The target was endonuclease III from Halobacteriales, or possibly one domain of it, and the binder was a 77-residue minibinder.

Target sequence: MVRGTYTIVVNLPEPETLTVGSLGRQELPPGYYAYTGSAFGPGGFKRVDRHHELAVGERETRHWHIDYLLGDTAARIETVARSPEAEIECAVAREIAETAAVVVEGFGAADCDCPAHLHHHADRDELVAAARGAHDRHG

Starting binder sequence: NALRERLLRRLQRRIFRRIMQFFSQYLDDDEMMKVIDEFAEQNGGFMDEPMTEEELEKFQQMLEEAYEKKIKEEKKQ

Backbone model:
């Protein structure tokens, strides 16, 4: 099973209001979001497959912060960056934060001192380049 | 205080990872993900939030039960 770190870039075409567990009610501006996560769990990168299933409505369970963004909004996955064998989740998230903004404090960041592992940008190409660049430099 | 809470949270997350590593030797990825999904549903929380000692014990128990069920089903064949 291949394991590592990944970033998904998603498009949110309309503003959304979303309740995210203990983080509470959040208002999400439209645009592009980069979510950085760990695939070092037992399924490895199959976790990305589950993200795709949520985004297209093929999975009903909601147990992680990202599950609600993918399954309960109109978000669509644009691209995925992967770094096999690299434990770089926090490093990648911090680097993406140099280009993109935190709009939900604490999102996906339970094991890290980062403000969040979800970052927003209005420009698709800027955010994709930031995510790919972070994985290239750290991966 | 804030420092003590951060250290406890990191310890609890490390214990969670050790439990996952141990049971990955006995359960396949689909079986592990099924337990993870079920645990999150039963505890009303999010898997990417810190777990209490009680939650960690429950998670380990659910993994043990999944393994015991797997062994019983294999013996029926």
């Amino acid at each position: 099973m291949v394991r590592g770190t990944y970033t998904i870039v998603v498009n949110l075409p309309e503003p959304e209001t979303l309740t995210v567990g203990s983080l509470g009610r959040q208002e999400l501006p439209p645009g592009y979001y980069a979510y950085t996560g760990s695939a070092f769990g037992p399924g490895g990168f199959k976790r990305v497959d589950r993200h795709h299933e949520l985004a297209v409505g093929e999975r009903e369970t909601r147990h992680w912060h990202i599950d609600y963004l993918l399954g309960d909004t109109a978000a669509r996955i644009e691209t995925v960056a992967r770094s096999p064998e690299a434990e770089i989740e926090c490093a990648v998230a911090r680097e993406i934060a140099e280009t993109a903004a935190v709009v939900v404090e604490g999102f996906g960041a339970a094991d890290c001192d980062c403000p969040a592992h979800l970052h927003h940008h209005a420009d698709r190409d800027e955010l994709v380049a930031a995510a790919r660049g972070a994985h290239d430099r750290h991966g | 205080n804030a420092l003590r809470e951060r250290l406890l949270r990191r310890l609890q997350r490390r214990i969670f990872r050790r439990i996952m590593q141990f049971f990955s030797q006995y359960l396949d990825d689909d079986e592990m993900m099924k337990v993870i999904d079920e645990f999150a549903e039963q505890n009303g929380g999010f898997m990417d939030e810190p777990m209490t000692e009680e939650e960690l014990e429950k998670f380990q128990q659910m993994l043990e039960e999944a393994y015991e069920k797997k062994i019983k089903e294999e013996k029926k064949q």

The site on the target included loops around Pro42, His63 and Asp111, helical residues such as Arg50 and His65, and a strand bearing Gly21. The binder faced it with two helices and the loop following them.

All structures and binding outcomes here were computed rather than measured. Each candidate was made from, and compared with, the parent, meaning the best design so far.

## Candidate 1: R10K and E49Q

The R10K/E49Q mutant was predicted to bind less avidly than the parent. In helix 1, Arg10 had formed a salt bridge with target Asp113, while loop residue Glu49 had hydrogen-bonded to target Ser22 and His65. Lysine kept a charge and glutamine removed one, but the candidate could not be placed reliably, and neither substitution could be blamed alone.

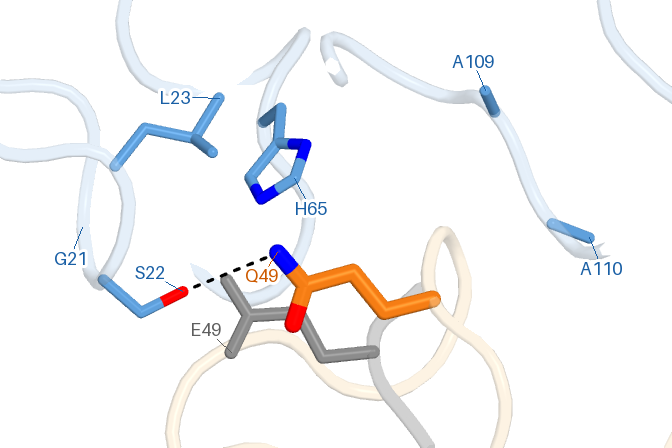
E49Q near target Ser22 and His65, with the old side chain gray, the new one orange and target residues blue. Dashes in these pictures mark polar contacts in a single prediction; a bond that most other predictions lack is treated as absent in the text.

## Candidate 2: R6G and E49V

Given R6G and E49V, the model expected diminished binding. Arg6 had no lasting target contact, although glycine can loosen a helix. Valine lacked the side-chain hydrogen bonding of Glu49. The pose was too uncertain to reveal new contacts.

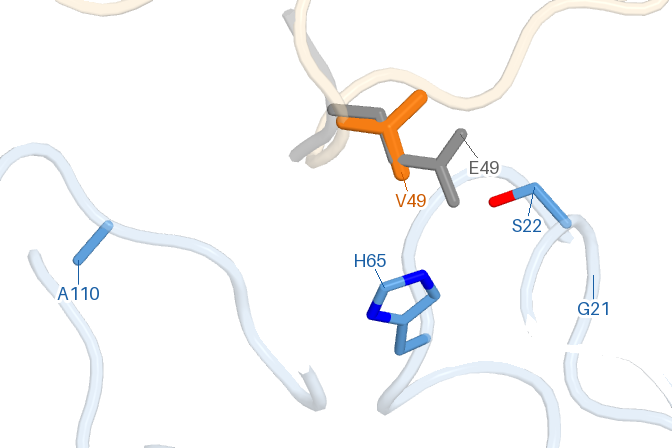
E49V near target Gly21, Ser22 and His65.

## Candidate 3: R13M and M47E

From what the model said, R13M with M47E likely weakened binding. Helix 1 gave up the charge that paired Arg13 with target Asp111. The loop gained one where Met47 had rested against target His63 and Trp64. Either could have hurt, and no dependable pose emerged.

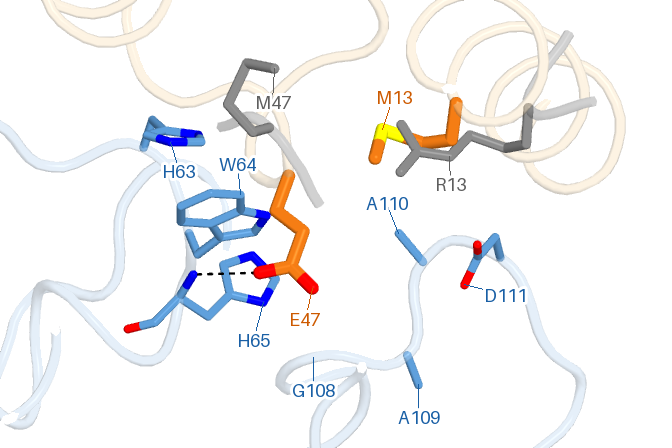
M47E and R13M near target His63, Trp64 and Asp111.

## Candidate 4: D48Q

For D48Q, the predicted direction of binding was downward. Loop residue Asp48 had nestled against target Trp64 and His65 and hydrogen-bonded to the His65 backbone. The longer, neutral glutamine perhaps fitted poorly, though its position remained unresolved.

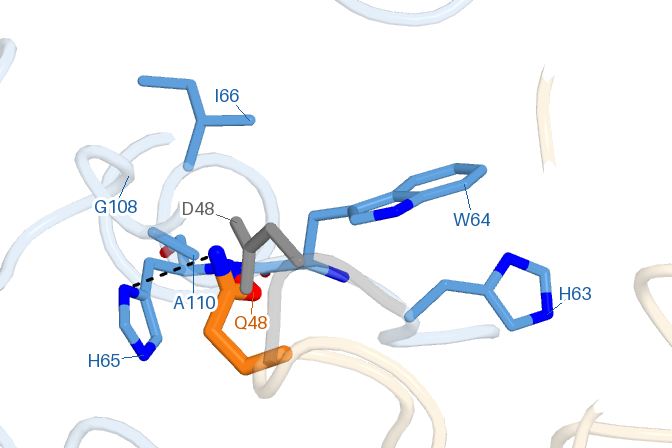
D48Q near target Trp64 and His65.

## Candidate 5: E49L

E49L was predicted to render the binder far less potent than the parent, and no trustworthy pose was found. As a lone substitution, it suggested that a hydrocarbon side chain could not replace the carboxylate facing target Ser22 and His65.

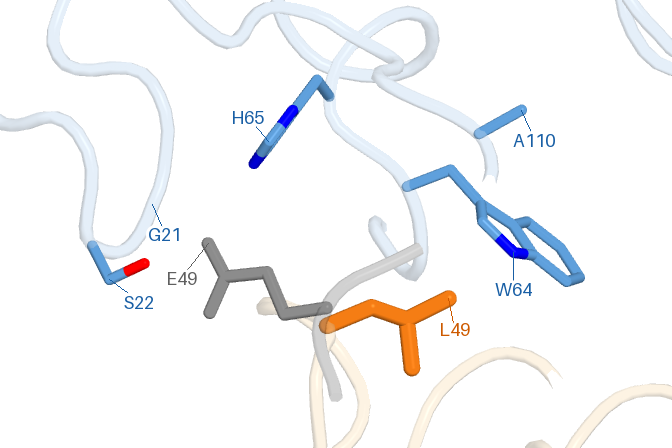
E49L near target Ser22 and His65.

## Candidate 6: E41Y and D48F

Under E41Y and D48F, computed affinity moved downward. Glu41 in helix 2 had only grazed target Thr61, whereas Asp48 had bonded to the backbone of target His65. Phenylalanine could offer no side-chain hydrogen bond, but placement was again uncertain. The starting design remained the parent.

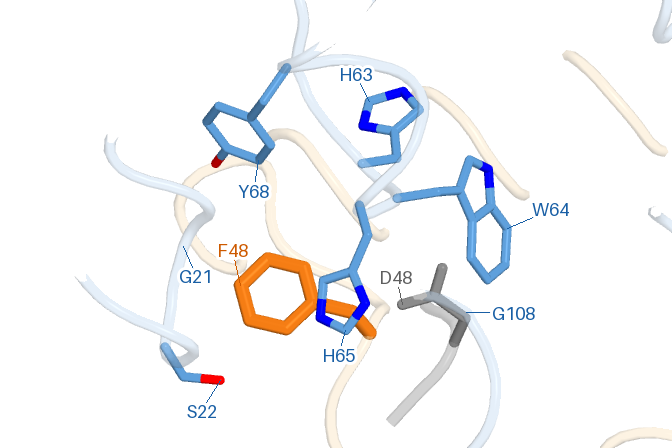
D48F near target Trp64 and His65.

## Candidate 7: M32F

The M32F mutant was expected to bind far more avidly than the parent. Like methionine, this helix 2 phenylalanine lay against target Pro42. Aromatic rings stack well on proline, and the stiffer side chain plausibly seated the helix better.

Binder Arg17 gained a salt bridge to target Glu89, and binder Ser24 and Asp29 gained packing on target Gly41 and Lys46, respectively. Binder Arg13 lost its salt bridge, and Glu49 its bond to target His65. This candidate became the parent.

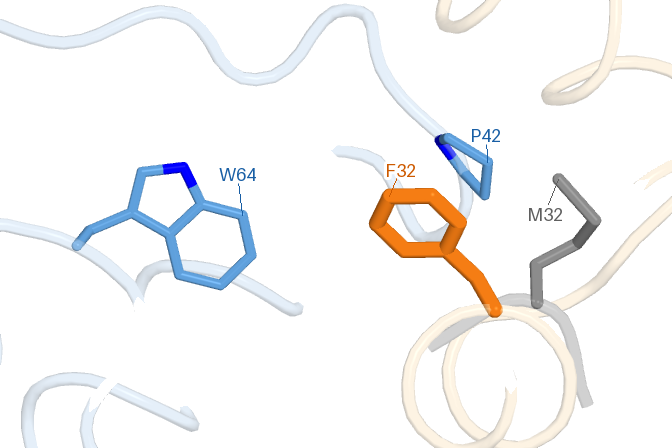
M32F near target Pro42 and Trp64.

## Candidate 8: S24Q and D48Y

Given S24Q and D48Y, the model expected greatly diminished binding. In helix 1, Gln24 kept target Pro42 but traded Gly41 for a hydrogen bond to Arg3. Tyr48 lost the bond to the target His65 backbone and bonded to that of Ser22, which binder Glu49 relinquished. The bulky ring may have displaced its neighbor.

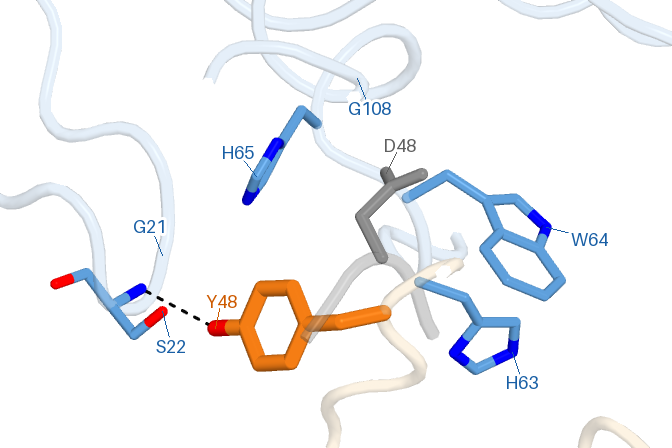
D48Y near target Gly21, Ser22 and His65.

## Candidate 9: D37S and M47I

According to the model, D37S with M47I likely reduced binding. Ser37 in helix 2 still hydrogen-bonded to target His63. Ile47 preserved both the backbone pairing with His63 and the packing on target Trp64. Binder Asp29 left target Lys46, but the contacts offered no clear explanation.

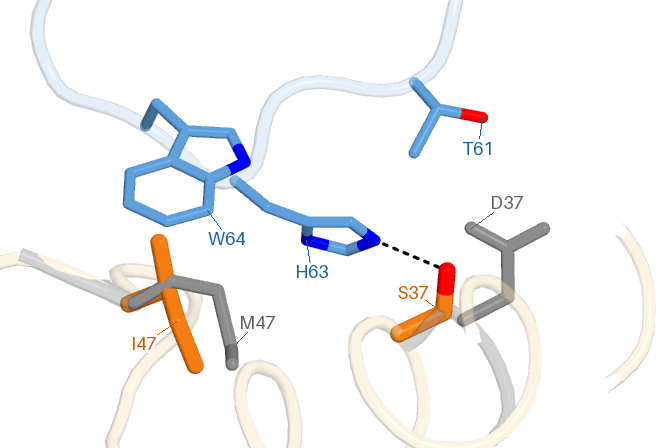
M47I and D37S near target Thr61, His63 and Trp64.

## Candidate 10: R14N and M33I

For R14N with M33I, the predicted direction was steeply downward. Arg14 in helix 1 had leaned on target Asp111, a contact asparagine did not keep. In helix 2, Met33 had spanned target Arg50 and Trp64, whereas the shorter, branched isoleucine met Pro42 instead. Lost reach at either position could have contributed.

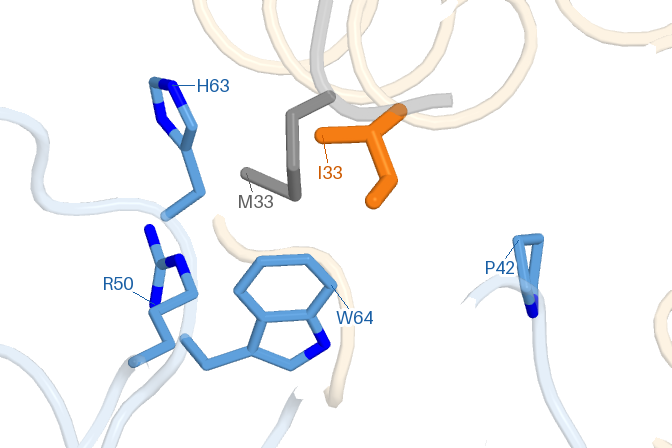
M33I near target Pro42, Arg50 and Trp64.

## Candidate 11: L27K and A40S

L27K with A40S was predicted to make the binder less potent. Lys27, between the helices, only brushed the target, as leucine had. Ser40 in helix 2 added a hydrogen bond to target His63, while binder Arg10 lost its salt bridge to target Asp113. The added bond apparently did not offset the costs.

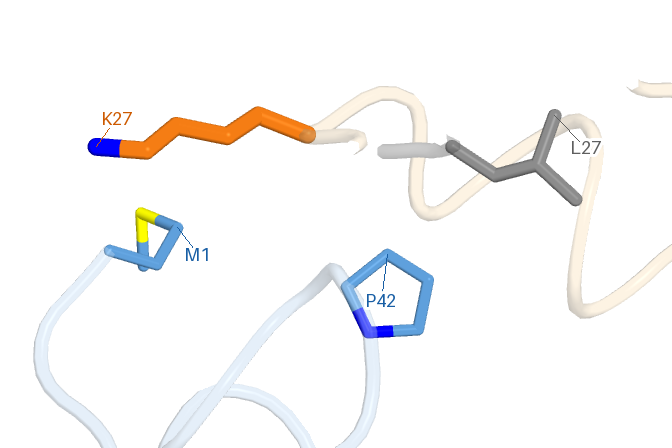
L27K near target Met1 and Pro42, with the old binder laid onto the new pose.

## Candidate 12: R17H and Q21E

Under R17H and Q21E, modelled affinity fell sharply. His17 hydrogen-bonded to target Asp111 but gave up arginine's salt bridge to Glu89. Gln21 had hydrogen-bonded to target Glu87, and glutamate now set two negative charges close together. Both changes made helix 1 less positive, which probably suited this acidic surface poorly.

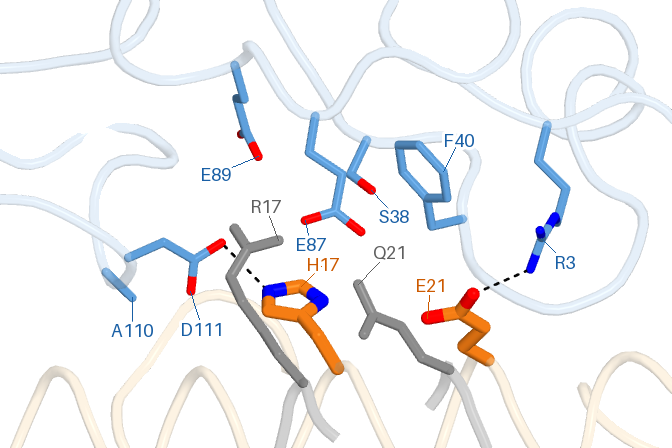
R17H and Q21E near target Glu87, Glu89 and Asp111.

## Candidate 13: F23Y and F32L

The F23Y/F32L mutant was expected to bind far less avidly than the parent. Tyr23 in helix 1 lost phenylalanine's faint contact with target Pro42. Leu32 still touched that proline, but binder Ser24 came away from it and from target Gly41. This fitted a preference for a ring at position 32, without isolating it.

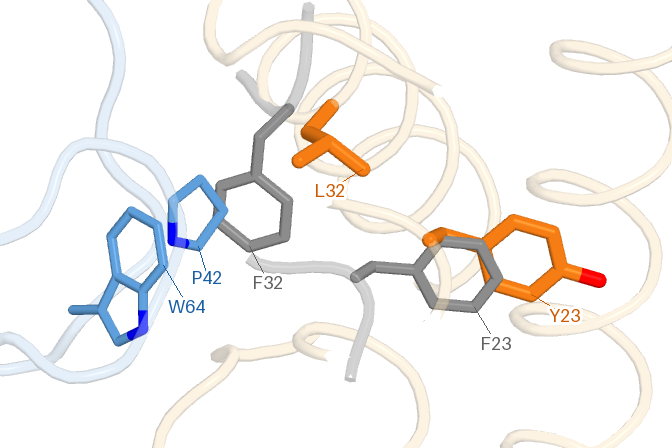
F32L and F23Y near target Pro42 and Trp64.

## Candidate 14: R14E and D28P

Given R14E and D28P, the model expected much weaker binding. Glu14 reversed the charge near target Asp111 and lost that contact. Pro28 stiffened the loop between the helices and lost aspartate's marginal contact with target Pro42. Repulsion or an altered turn could have been responsible.

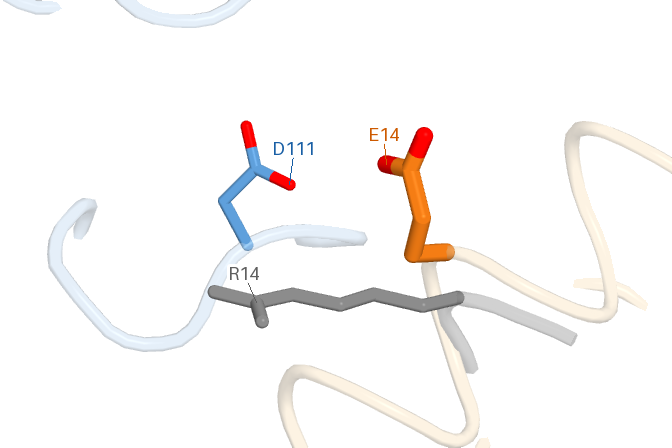
R14E near target Asp111.

## Candidate 15: Q21R and F46L

From what the model said, Q21R with F46L likely enhanced binding. Arg21 replaced the hydrogen bond to target Glu87 with a salt bridge and lay against target Phe40, a pairing suited to its long, positive side chain. In the loop, Leu46 retained target Gly21, His65 and Tyr68 while exchanging Val20 for His63. Binder Glu49 regained its bond to target His65. The credit could not be divided, and both substitutions entered the new parent.

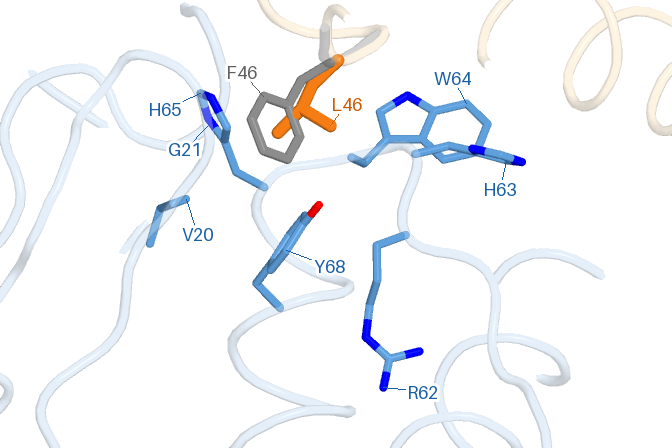
F46L near target Gly21, His63, His65 and Tyr68.

## Candidate 16: F32I and I36V

For F32I with I36V, predicted binding headed sharply downward. Ile32 still met target Pro42, but without an aromatic face. One turn along helix 2, Val36 kept target Trp64 and lost His63. Shrinking both side chains may have left this patch underfilled.

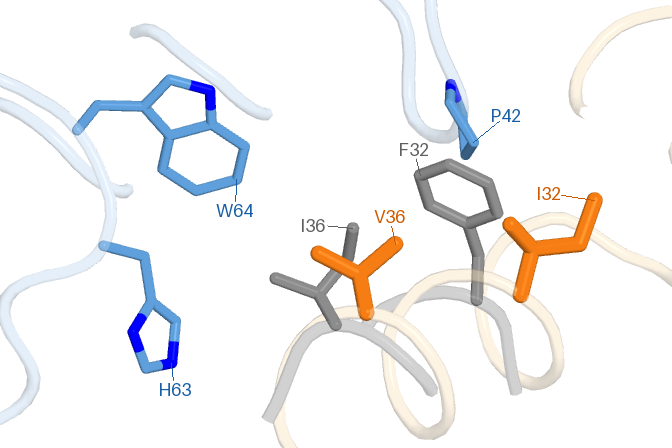
I36V and F32I near target Pro42, His63 and Trp64.

## Candidate 17: M33E and E49D

M33E with E49D was predicted to leave the binder about as potent as the parent, which was retained. Glu33 lost target Trp64 and scarcely reached Arg50. Asp49 preserved the hydrogen bonds to target Ser22 and His65, suggesting that a shorter carboxylate could serve. Binder Phe16 newly touched Trp64, so gains and losses may have cancelled.

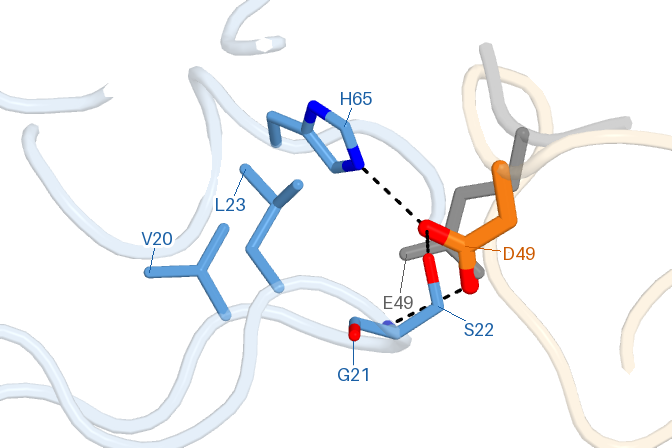
E49D near target Ser22 and His65.

## Candidate 18: M33D

Under M33D, computed affinity declined. Aspartate abandoned methionine's packing on target Arg50 and Trp64 and only skimmed Arg59. Binder Asp29 also lost its salt bridge to Arg50, and binder Ile36 its contact with Trp64. Even among arginines, a short acid seemed a poor replacement for a long nonpolar chain.

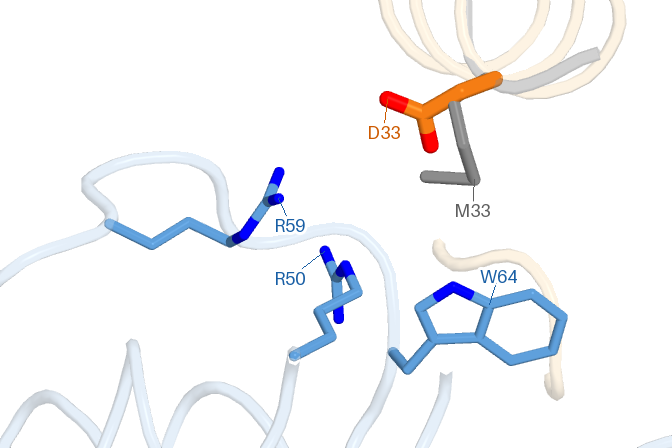
M33D near target Arg50, Arg59 and Trp64.

## Candidate 19: R10K and I36V

The R10K/I36V mutant was expected to bind more avidly than the parent. Lys10 formed a salt bridge with target Asp113, where arginine had bonded to the Asp111 backbone. Binder Arg17 left target Glu89 and engaged Asp111 more fully. Val36, now alongside Phe32, kept both target His63 and Trp64.

Both substitutions were carried forward. Each had appeared in a candidate predicted to be weaker, showing why a paired result could not settle the value of either member.

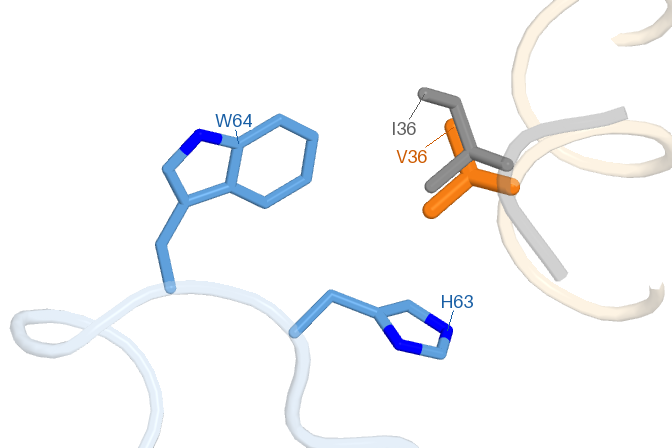
I36V near target His63 and Trp64.

## What the predictions favored

The best design overall carried R10K, Q21R, M32F, I36V and F46L. It had a confidently modelled interface and was predicted to bind far better than the starting design.

Final binder sequence: NALRERLLRKLQRRIFRRIMRFFSQYLDDDEFMKVVDEFAEQNGGLMDEPMTEEELEKFQQMLEEAYEKKIKEEKKQ

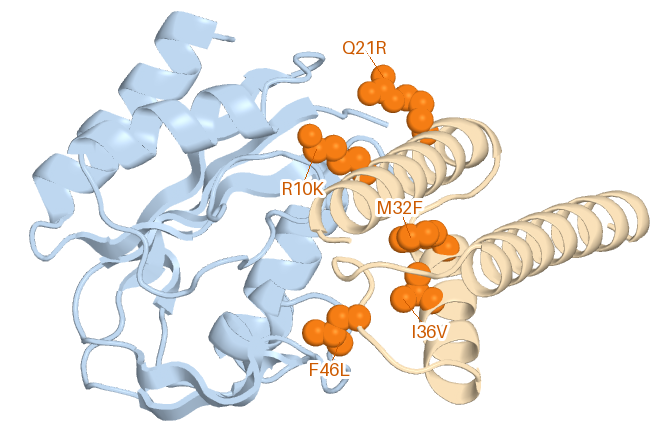
The final complex, with the target pale blue, the binder pale orange and side chains differing from the start as orange spheres.

On helix 1, the predictions favored positive side chains at positions 10, 13, 17 and 21, facing target Asp113, Asp111 and Glu87. On helix 2, they favored aromatic Phe32 against target Pro42, the one gain traced to a single substitution. Long, nonpolar Met33 and aliphatic Val36 joined it around target Trp64.

In the following loop, Leu46 supplied nonpolar packing and Met47 paired its backbone with target His63. The preferred hydrogen-bonding partners for target His65 and Ser22 were a small aspartate at position 48 and a carboxylate at 49.

Single substitutions argued against aspartate at binder position 33, glutamine at 48 and leucine at 49. Paired substitutions cautioned, less firmly, against acids at 14 or 21, aromatic bulk at 48, and giving up the ring at 32.